# Antibody substitutions at a charged face of a heavy-metal-associated domain

A protein surface that mixes lysines, carboxylates and exposed nonpolar side chains poses a problem of solvation. Covering its nonpolar patches is generally favorable, but the charges beside them lose water too and need new partners in return. Here that surface spans helix, strand and loop residues of a heavy-metal-associated domain-containing protein from Bacteroidota, and the binder is an antibody Fv. All structures and binding outcomes below are computed predictions, and none comes from an assay.

Target sequence: MKKNQVITAILLLIFSSLALNAQEKNKKELQTVKFETSIDCENCVNTIMKNVPFEKGVKDVKCDLTTKEVSIKYQEDKTSPEKLKRSIEKLGYTASEIKEKKKEEGSPQGKRQ

Starting design: VH: QVQLQESGPGLVKPSETLSLTCTVSGFSISDIDLHWVRQAPGKGLEWLGVIDSLGDDDYNTPFTSRLTISVDTSKNQFSLKLSSVTAADTAVYYCARAESGPFYHWGQGTLVTVSS VL: EIVLTQSPDFQSVTPKEKVTITCRASQSVYNLLHWYQQKPDQSPKLLIKHASELLSGIPSRFSGSGSGTDFTLTINSLEAEDAATYYCQQRLSGIATFGQGTKLEIK

The predicted pose of the binder on its target:
């Protein structure tokens, strides 16, 4: 029985166990969704921030009152953009998912009346 | 009336695992989050982590490798295990109930001393 | 991580005085800032939620104000029983942090 072969085998088992544990501790991937919304006041933002962050799978919520956007980080195995859209709508606000690929079309801001 | 009660050993040796239980009475745990918060002697409050009744847990970043929080809904109990403890883990440990952001109910706390 | 900085760390006060404690957040926490009272050898007790909402059973001499990054807890006529340590707390998106605490002692 060669000591070097035994030590190498033990080190390989330790590395394999550490890699498996690290992989098991990596939870489901976080996704981000942005909504264009009808929020237009500080009370609107407060209403969203009192409710949406505490829904299952939500890990972060940011509201930008200037752009009227709500950005949500979430666990894809716990919730979805469709559920999050409905959550915003239940609070009394419109919400439309912003897809980054769709931003290239641009909304004609001067023509929106 | 809602009550939270921490229990577990008051003395733990360095490098061992600190293990605590929070027993909940006076409400159903199906709709709440249970948090663990600690306070070193003479220091402020430090949030450790949260678990809900479905087992969805989250941890303060420094503790992700050492801390496990679990729930047994049939016993209305939550548990905390903190591995590889040092003297820096000496603290009063609280369990606390939240339904959203603030902590409405707190246990009385249990002192855990990490010493040889 | 959102850091909450309280001021002052310590204050010696006389009964009947008005006391003001501040909490500053390192980034906006909207109105999701909460205040706790902790007396010696006791658990924290929630006083105010969402910056200004006083909990049931809390004396009206306590009030809170602020939004965004700057918050204030006020005790309008201090009573001896108000000697305690006060903490602000935020829990934006599930991660909670506390201020370092403000200890009030009676002269």
């Amino acid at each position: 029985m060669k000591k070097n072969q035994v030590i190498t085998a033990i080190l390989l088992l330790i590395f394999s166990s550490l890699a498996l544990n690290a992989q098991e501790k990596n939870k489901k991937e976080l996704q981000t969704v942005k909504f264009e919304t009808s929020i237009d006041c500080e009370n609107c933002v407060n209403t969203i921030m009192k409710n949406v962050p505490f829904e299952k799978g939500v890990k972060d919520v940011k509201c930008d009152l200037t752009t009227k956007e709500v950005s949500i980080k979430y666990q894809e195995d716990k919730t979805s953009p469709e559920k999050l859209k409905r959550s915003i709508e239940k609070l009394g606000y419109t919400a439309s998912e912003i897809k980054e690929k769709k931003k290239e079309e641009g909304s004609p801001q001067g023509k929106r009346q | 009336q809602v009550q939270l009660q921490e229990s577990g050993p008051g003395l733990v040796k360095p490098s061992e695992t600190l293990s605590l239980t929070c027993t909940v009475s006076g409400f159903s745990i199906s709709d709440i989050d249970l948090h663990w918060v600690r306070q070193a002697p003479g220091k402020g409050l430090e949030w450790l982590g949260v678990i809900d009744s479905l087992g969805d847990d989250d941890y303060n970043t420094p503790f992700t490798s050492r801390l496990t929080i679990s729930v047994d809904t049939s016993k209305n109990q939550f548990s905390l295990k903190l591995s590889s403890v040092t003297a820096a883990d000496t603290a009063v440990y609280y369990c606390a109930r939240a339904e959203s952001g603030p902590f409405y109910h707190w246990g009385q706390g249990t002192l855990v001393t990490v010493s040889s | 991580e959102i850091v909450l900085t309280q001021s002052p760390d310590f204050q010696s006060v006389t009964p009947k005085e008005k006391v003001t404690i501040t909490c500053r957040a390192s980034q906006s926490v909207y109105n999701l800032l909460h205040w706790y009272q902790q007396k010696p050898d006791q658990s924290p007790k929630l006083l105010i939620k969402h910056a200004s909402e006083l909990l049931s059973g809390i004396p009206s001499r306590f009030s809170g104000s602020g939004s965004g990054t700057d918050f204030t807890l006020t005790i309008n006529s201090l009573e001896a029983e108000d000697a305690a340590t006060y903490y602000c707390q935020q829990r934006l998106s599930g991660i909670a942090t506390f201020g370092q605490g403000t200890k009030l002692e009676i002269k």

Residues are numbered sequentially along each chain, without an antibody numbering scheme.

## The heavy-chain loops and CDR-L1

The first step, heavy-chain p.Asp56Pro in CDR-H2, is expected to leave affinity about the same as in the starting design. Aspartate forms a salt bridge with target Lys78, which proline only grazes. Meanwhile, heavy-chain Asp52 gains a salt bridge to that lysine and heavy-chain Leu54 settles against it, while light-chain Arg91 loses contact with target Phe54. The neighbors may be compensating for the missing carboxylate. Asp56 stays.

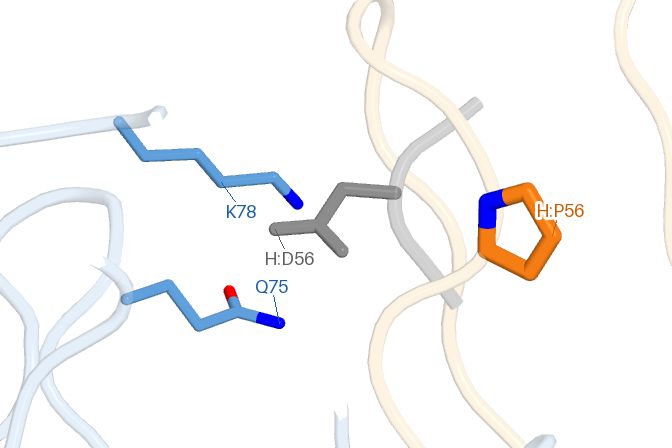
Heavy-chain p.Asp56Pro is shown with the old side chain in gray, the new one in orange, and target Gln75 and Lys78 in blue. Only one of the repeated predictions is pictured each time, with dashes for its possible hydrogen bonds; some don't hold up in repeat predictions, and the text doesn't count them.

Heavy-chain p.Ser100Val in CDR-H3 is expected to reduce affinity greatly. Serine rests against target Phe54, but the valine variant cannot be placed reliably on the target, so there are no new contacts to interpret. Valine branches close to the backbone and has no polar group, and either feature might be unwelcome here. The substitution is dropped.

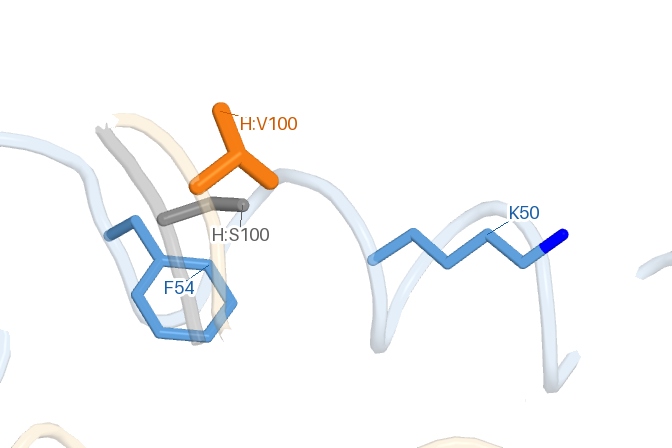
Heavy-chain p.Ser100Val is laid onto the earlier design's pose beside target Lys50 and Phe54.

With light-chain p.Tyr30Gln in CDR-L1, the Fv is expected to be a far weaker binder. Tyrosine lies across Val45 and Met49 of the target helix and hydrogen-bonds to the backbone of target Cys63. The variant yields no trustworthy binding geometry. A flexible amide is presumably a poor replacement for a broad ring on this nonpolar patch, and the starting design remains the best design so far.

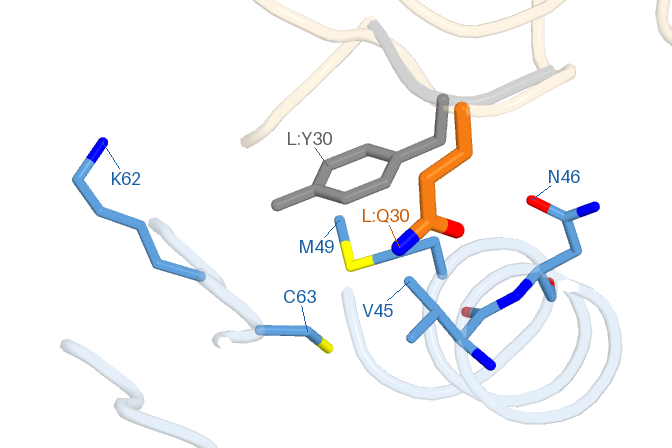
Light-chain p.Tyr30Gln is overlaid on the earlier design's pose near target Val45, Met49 and Cys63.

Heavy-chain p.Ser100Arg is expected to enhance affinity. Arginine keeps the contact that serine makes with target Phe54 and adds a hydrogen bond to the backbone of target Asn51. Its slender stem can lie along an aromatic ring while its guanidinium group reaches an acceptor farther away, which plausibly accounts for the gain. Arg100 is carried forward in the best design so far.

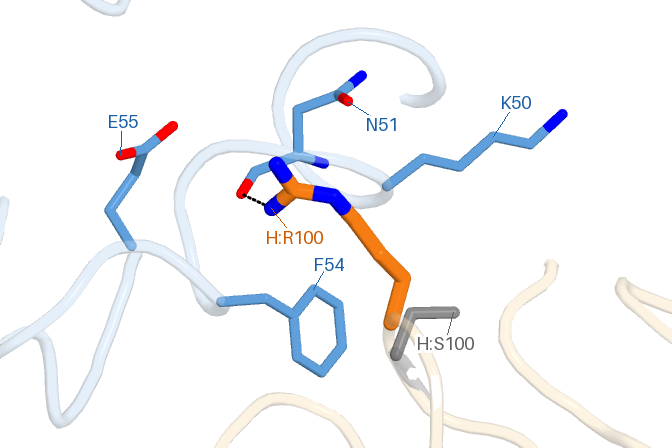
Heavy-chain p.Ser100Arg appears with target Lys50, Asn51, Phe54 and Glu55.

## The light chain across the target's strand and helix

In CDR-L3, light-chain p.Ser93Lys is expected to make little difference to affinity. In the best design so far, serine hydrogen-bonds to the backbone of target Lys59. Lysine instead lies against target Asp60 and forms a salt bridge with it, but also brings its positive charge near target Lys62. Attraction and repulsion may roughly cancel on this strand of alternating charges. Ser93 is retained.

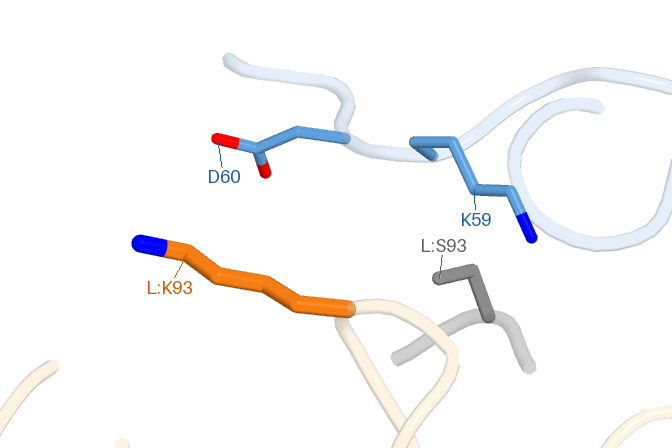
Light-chain p.Ser93Lys is shown near target Lys59 and Asp60, with the old binder laid onto the new pose.

The light-chain p.Tyr30Phe variant is expected to be a weaker binder. Both rings cover target Val45 and Met49, and the only contact lost is elsewhere, between light-chain Ser93 and the target Lys59 backbone. Phenylalanine lacks the hydroxyl that could bond to target Cys63. That bond appears in the starting model but not in the model of the best design so far, so this explanation is tentative. Tyr30 stays.

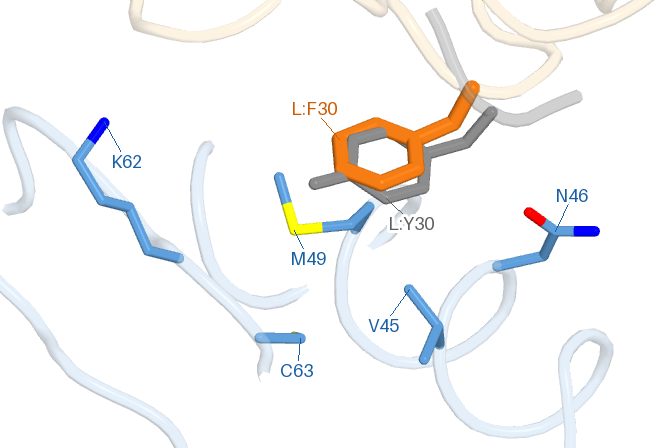
Light-chain p.Tyr30Phe is drawn beside target Val45, Met49 and Cys63.

## CDR-H2 and the target lysines

Heavy-chain p.Asp56Leu is expected to reduce affinity. In the best design so far, Asp56 forms a salt bridge with target Lys59 and leans on target Lys78. Leucine preserves the Lys78 contact but cannot pair with a charge, and the light-chain Ser93 bond to the target Lys59 backbone also disappears. Nonpolar contact alone seems insufficient among these lysines, and the substitution is set aside.

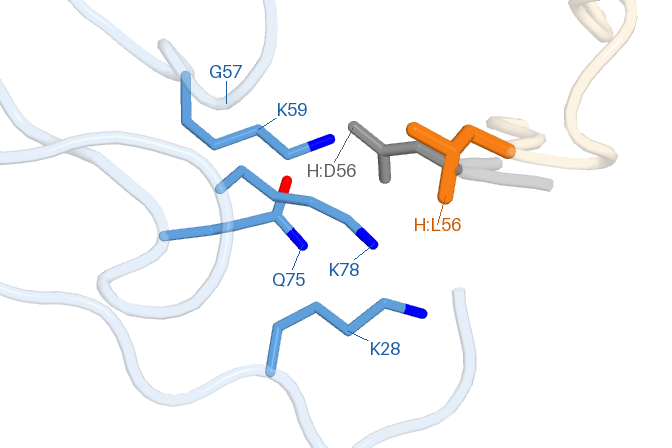
Heavy-chain p.Asp56Leu is shown among target Lys59, Gln75 and Lys78.

At the same position, heavy-chain p.Asp56Gln is expected to give a weaker binder. Glutamine gives up the salt bridge to target Lys59 and merely brushes target Gln75 and Lys78, although light-chain Ser93 gains a hydrogen bond to target Asp60. Together with leucine, this suggests that the charge matters. Proline may escape the penalty because another aspartate takes over its predecessor's salt bridge, though that step starts from a different design. Asp56 is kept.

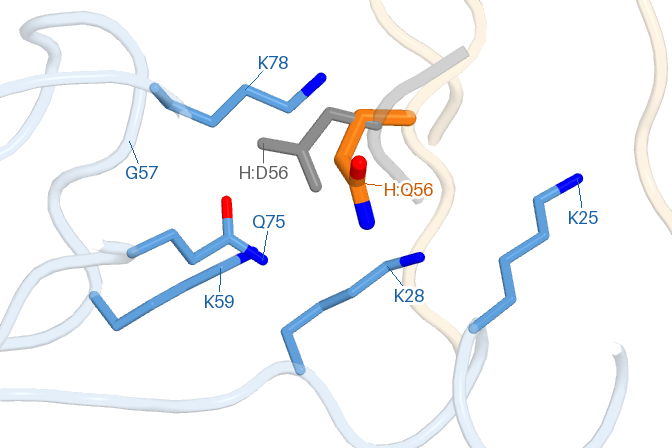
Heavy-chain p.Asp56Gln appears alongside target Lys59, Gln75 and Lys78.

The next step, heavy-chain p.Leu54Asp, is expected to enhance affinity. Leucine has no persistent contact with the target, whereas aspartate forms a salt bridge with Lys56 in a target loop. The likely benefit is that an otherwise idle position now complements a positive surface, with no established contact sacrificed. Asp54 joins Arg100 in the best design so far.

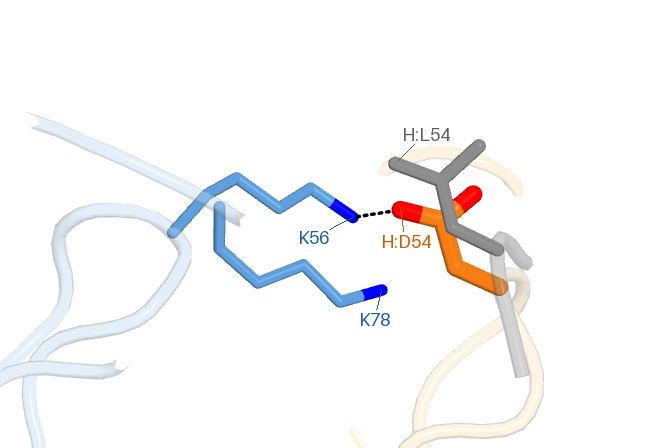
Heavy-chain p.Leu54Asp is drawn with target Lys56 and Lys78.

## Around the target helix and the Phe54 loop

Heavy-chain p.Arg100Trp is expected to reduce affinity sharply. Arginine at this point hydrogen-bonds to both the backbone and the side chain of target Asn51 while resting on target Phe54. Tryptophan makes only glancing contact with target Lys50, Asn51 and Phe54, and the Fv shifts on the target. A rigid indole apparently cannot reproduce arginine's flexible polar reach, so size alone is unlikely to explain arginine's advantage. Arg100 remains.

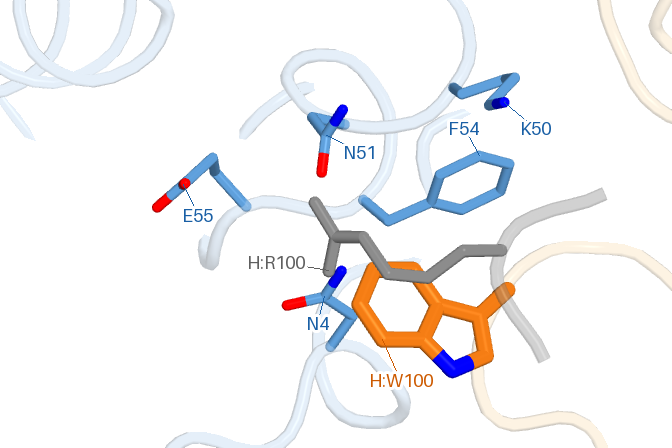
Heavy-chain p.Arg100Trp is shown near target Lys50, Asn51, Phe54 and Glu55.

With light-chain p.Ser93Val, the design is expected to be a weaker binder. Valine exchanges serine's hydrogen bond to the target Lys59 backbone for packing against target Pro53, Lys59 and Asp60. It may cover polar groups without offering them a partner, whereas both serine and lysine can supply one. The substitution is not kept.

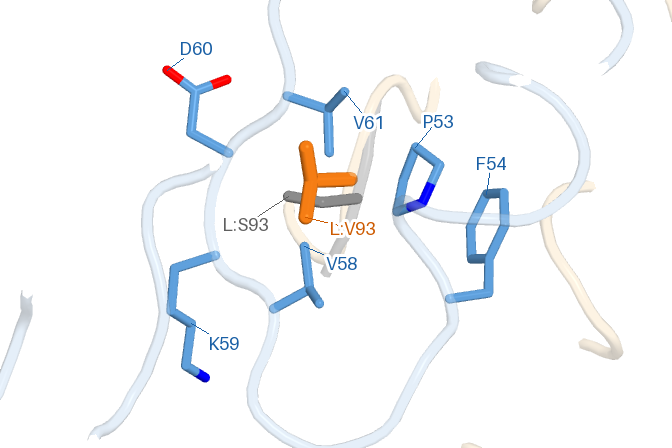
Light-chain p.Ser93Val appears with target Pro53, Lys59 and Asp60.

Light-chain p.Tyr30Ile is expected to reduce affinity by a large margin. Isoleucine touches target Asn46 and Met49 but lacks tyrosine's contact with target Val45 and its bond to the target Cys63 backbone. Light-chain Asn31 loses contact with target Asn46, and light-chain Ser93 switches its hydrogen bond from target Lys59 to Asp60. Heavy-chain Asp54 and Asp56 both gain salt bridges to target Lys78, without rescuing the design. Position 30 appears to need tyrosine's shape and reach as well as nonpolar surface, and Tyr30 is retained.

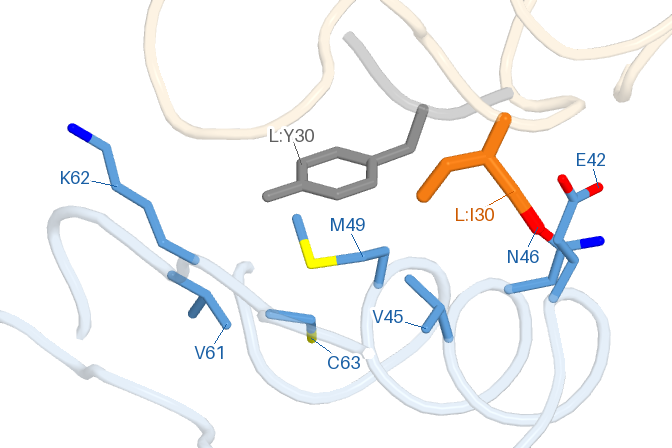
Light-chain p.Tyr30Ile is drawn among target Val45, Asn46, Met49 and Cys63.

In CDR-H3, heavy-chain p.Gly101Trp is expected to yield a weaker binder. Glycine scarcely meets target Phe54, while tryptophan lies against target Pro53 and Phe54 and hydrogen-bonds to the target Met49 backbone. Around it, heavy-chain Arg100 moves its backbone bond from target Asn51 to Lys50, light-chain Leu32 loses target Lys50, and light-chain Arg91 loses target Phe54. The indole seems to win its contacts at its neighbors' expense. Gly101 stays.

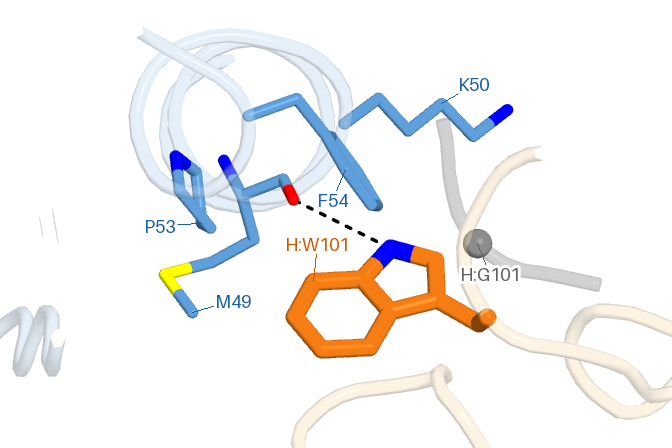
Heavy-chain p.Gly101Trp is shown with target Met49, Lys50, Pro53 and Phe54.

## Light-chain positions near target Asn46 and Lys59

Light-chain p.Asn31Val in CDR-L1 is expected to enhance affinity. Both side chains sit against Asn46 of the target helix, so the contacts do not explain the gain. Valine might cost less to desolvate, or it might steady the loop beside light-chain Tyr30. Val31 is carried into the best design so far.

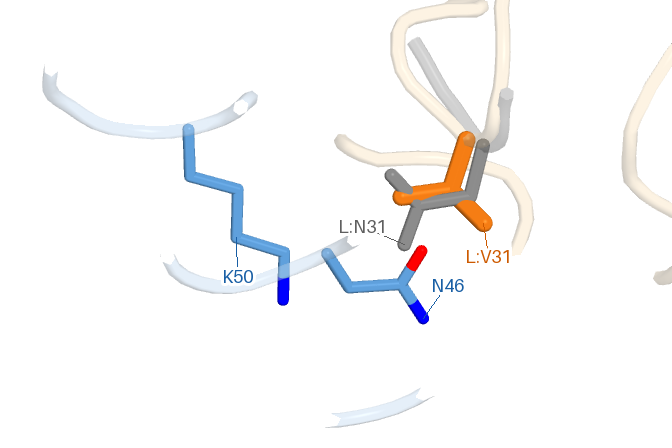
Light-chain p.Asn31Val appears beside target Asn46 and Lys50.

Light-chain p.Gly94Arg in CDR-L3 is expected to leave affinity essentially unchanged. Glycine makes no lasting target contact. Arginine brings a positive charge close to target Lys59, and light-chain Ser93 loses its bond to that residue's backbone. The contacts do not explain why this is tolerated, but the outcome cautions against treating the Ser93 bond as indispensable. Gly94 is kept.

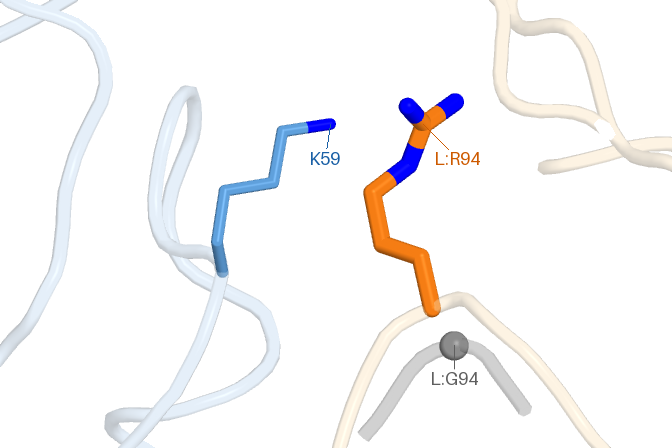
Light-chain p.Gly94Arg is drawn next to target Lys59.

## The interface as a whole

The best design overall combines heavy-chain p.Leu54Asp and p.Ser100Arg with light-chain p.Asn31Val. It is expected to be a far stronger binder than the starting design, and its interface is modelled with confidence.

Final design: VH: QVQLQESGPGLVKPSETLSLTCTVSGFSISDIDLHWVRQAPGKGLEWLGVIDSDGDDDYNTPFTSRLTISVDTSKNQFSLKLSSVTAADTAVYYCARAERGPFYHWGQGTLVTVSS VL: EIVLTQSPDFQSVTPKEKVTITCRASQSVYVLLHWYQQKPDQSPKLLIKHASELLSGIPSRFSGSGSGTDFTLTINSLEAEDAATYYCQQRLSGIATFGQGTKLEIK

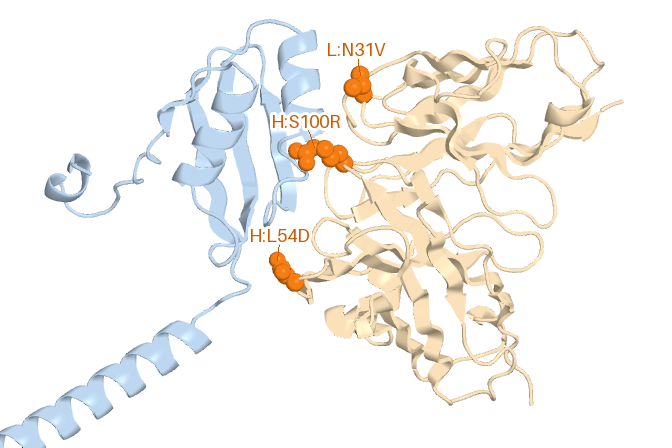
The whole final complex is shown with the target in pale blue, the binder in pale orange, and the side chains that differ from the start as orange spheres.

On the target helix, the predictions favor tyrosine at light-chain position 30, where it covers target Val45 and Met49 and reaches the backbone of Cys63 in the nearby strand. Valine is preferred to asparagine at light-chain position 31. Light-chain Leu32, His50 and Glu53 surround target Lys50 with packing and a salt bridge, though no step tests them. At heavy-chain position 100, the favored side chain is long, flexible and polar: in the final model, arginine engages the target Asn51 backbone, Phe54 and Glu55 together.

Opposite the target lysines, the predictions favor an acidic CDR-H2, with heavy-chain Asp54 paired to target Lys56 and heavy-chain Asp58 to target Lys59. Aspartate is also preferred to leucine or glutamine at heavy-chain position 56, although it is not among the final model's steady contacts. Light-chain position 93 suits a polar side chain such as serine.

The predictions disfavor replacing light-chain Tyr30, even with phenylalanine, and placing valine at light-chain position 93. They also argue against valine or tryptophan at heavy-chain position 100, and against tryptophan at heavy-chain position 101, where added bulk appears to displace contacts that the interface already has.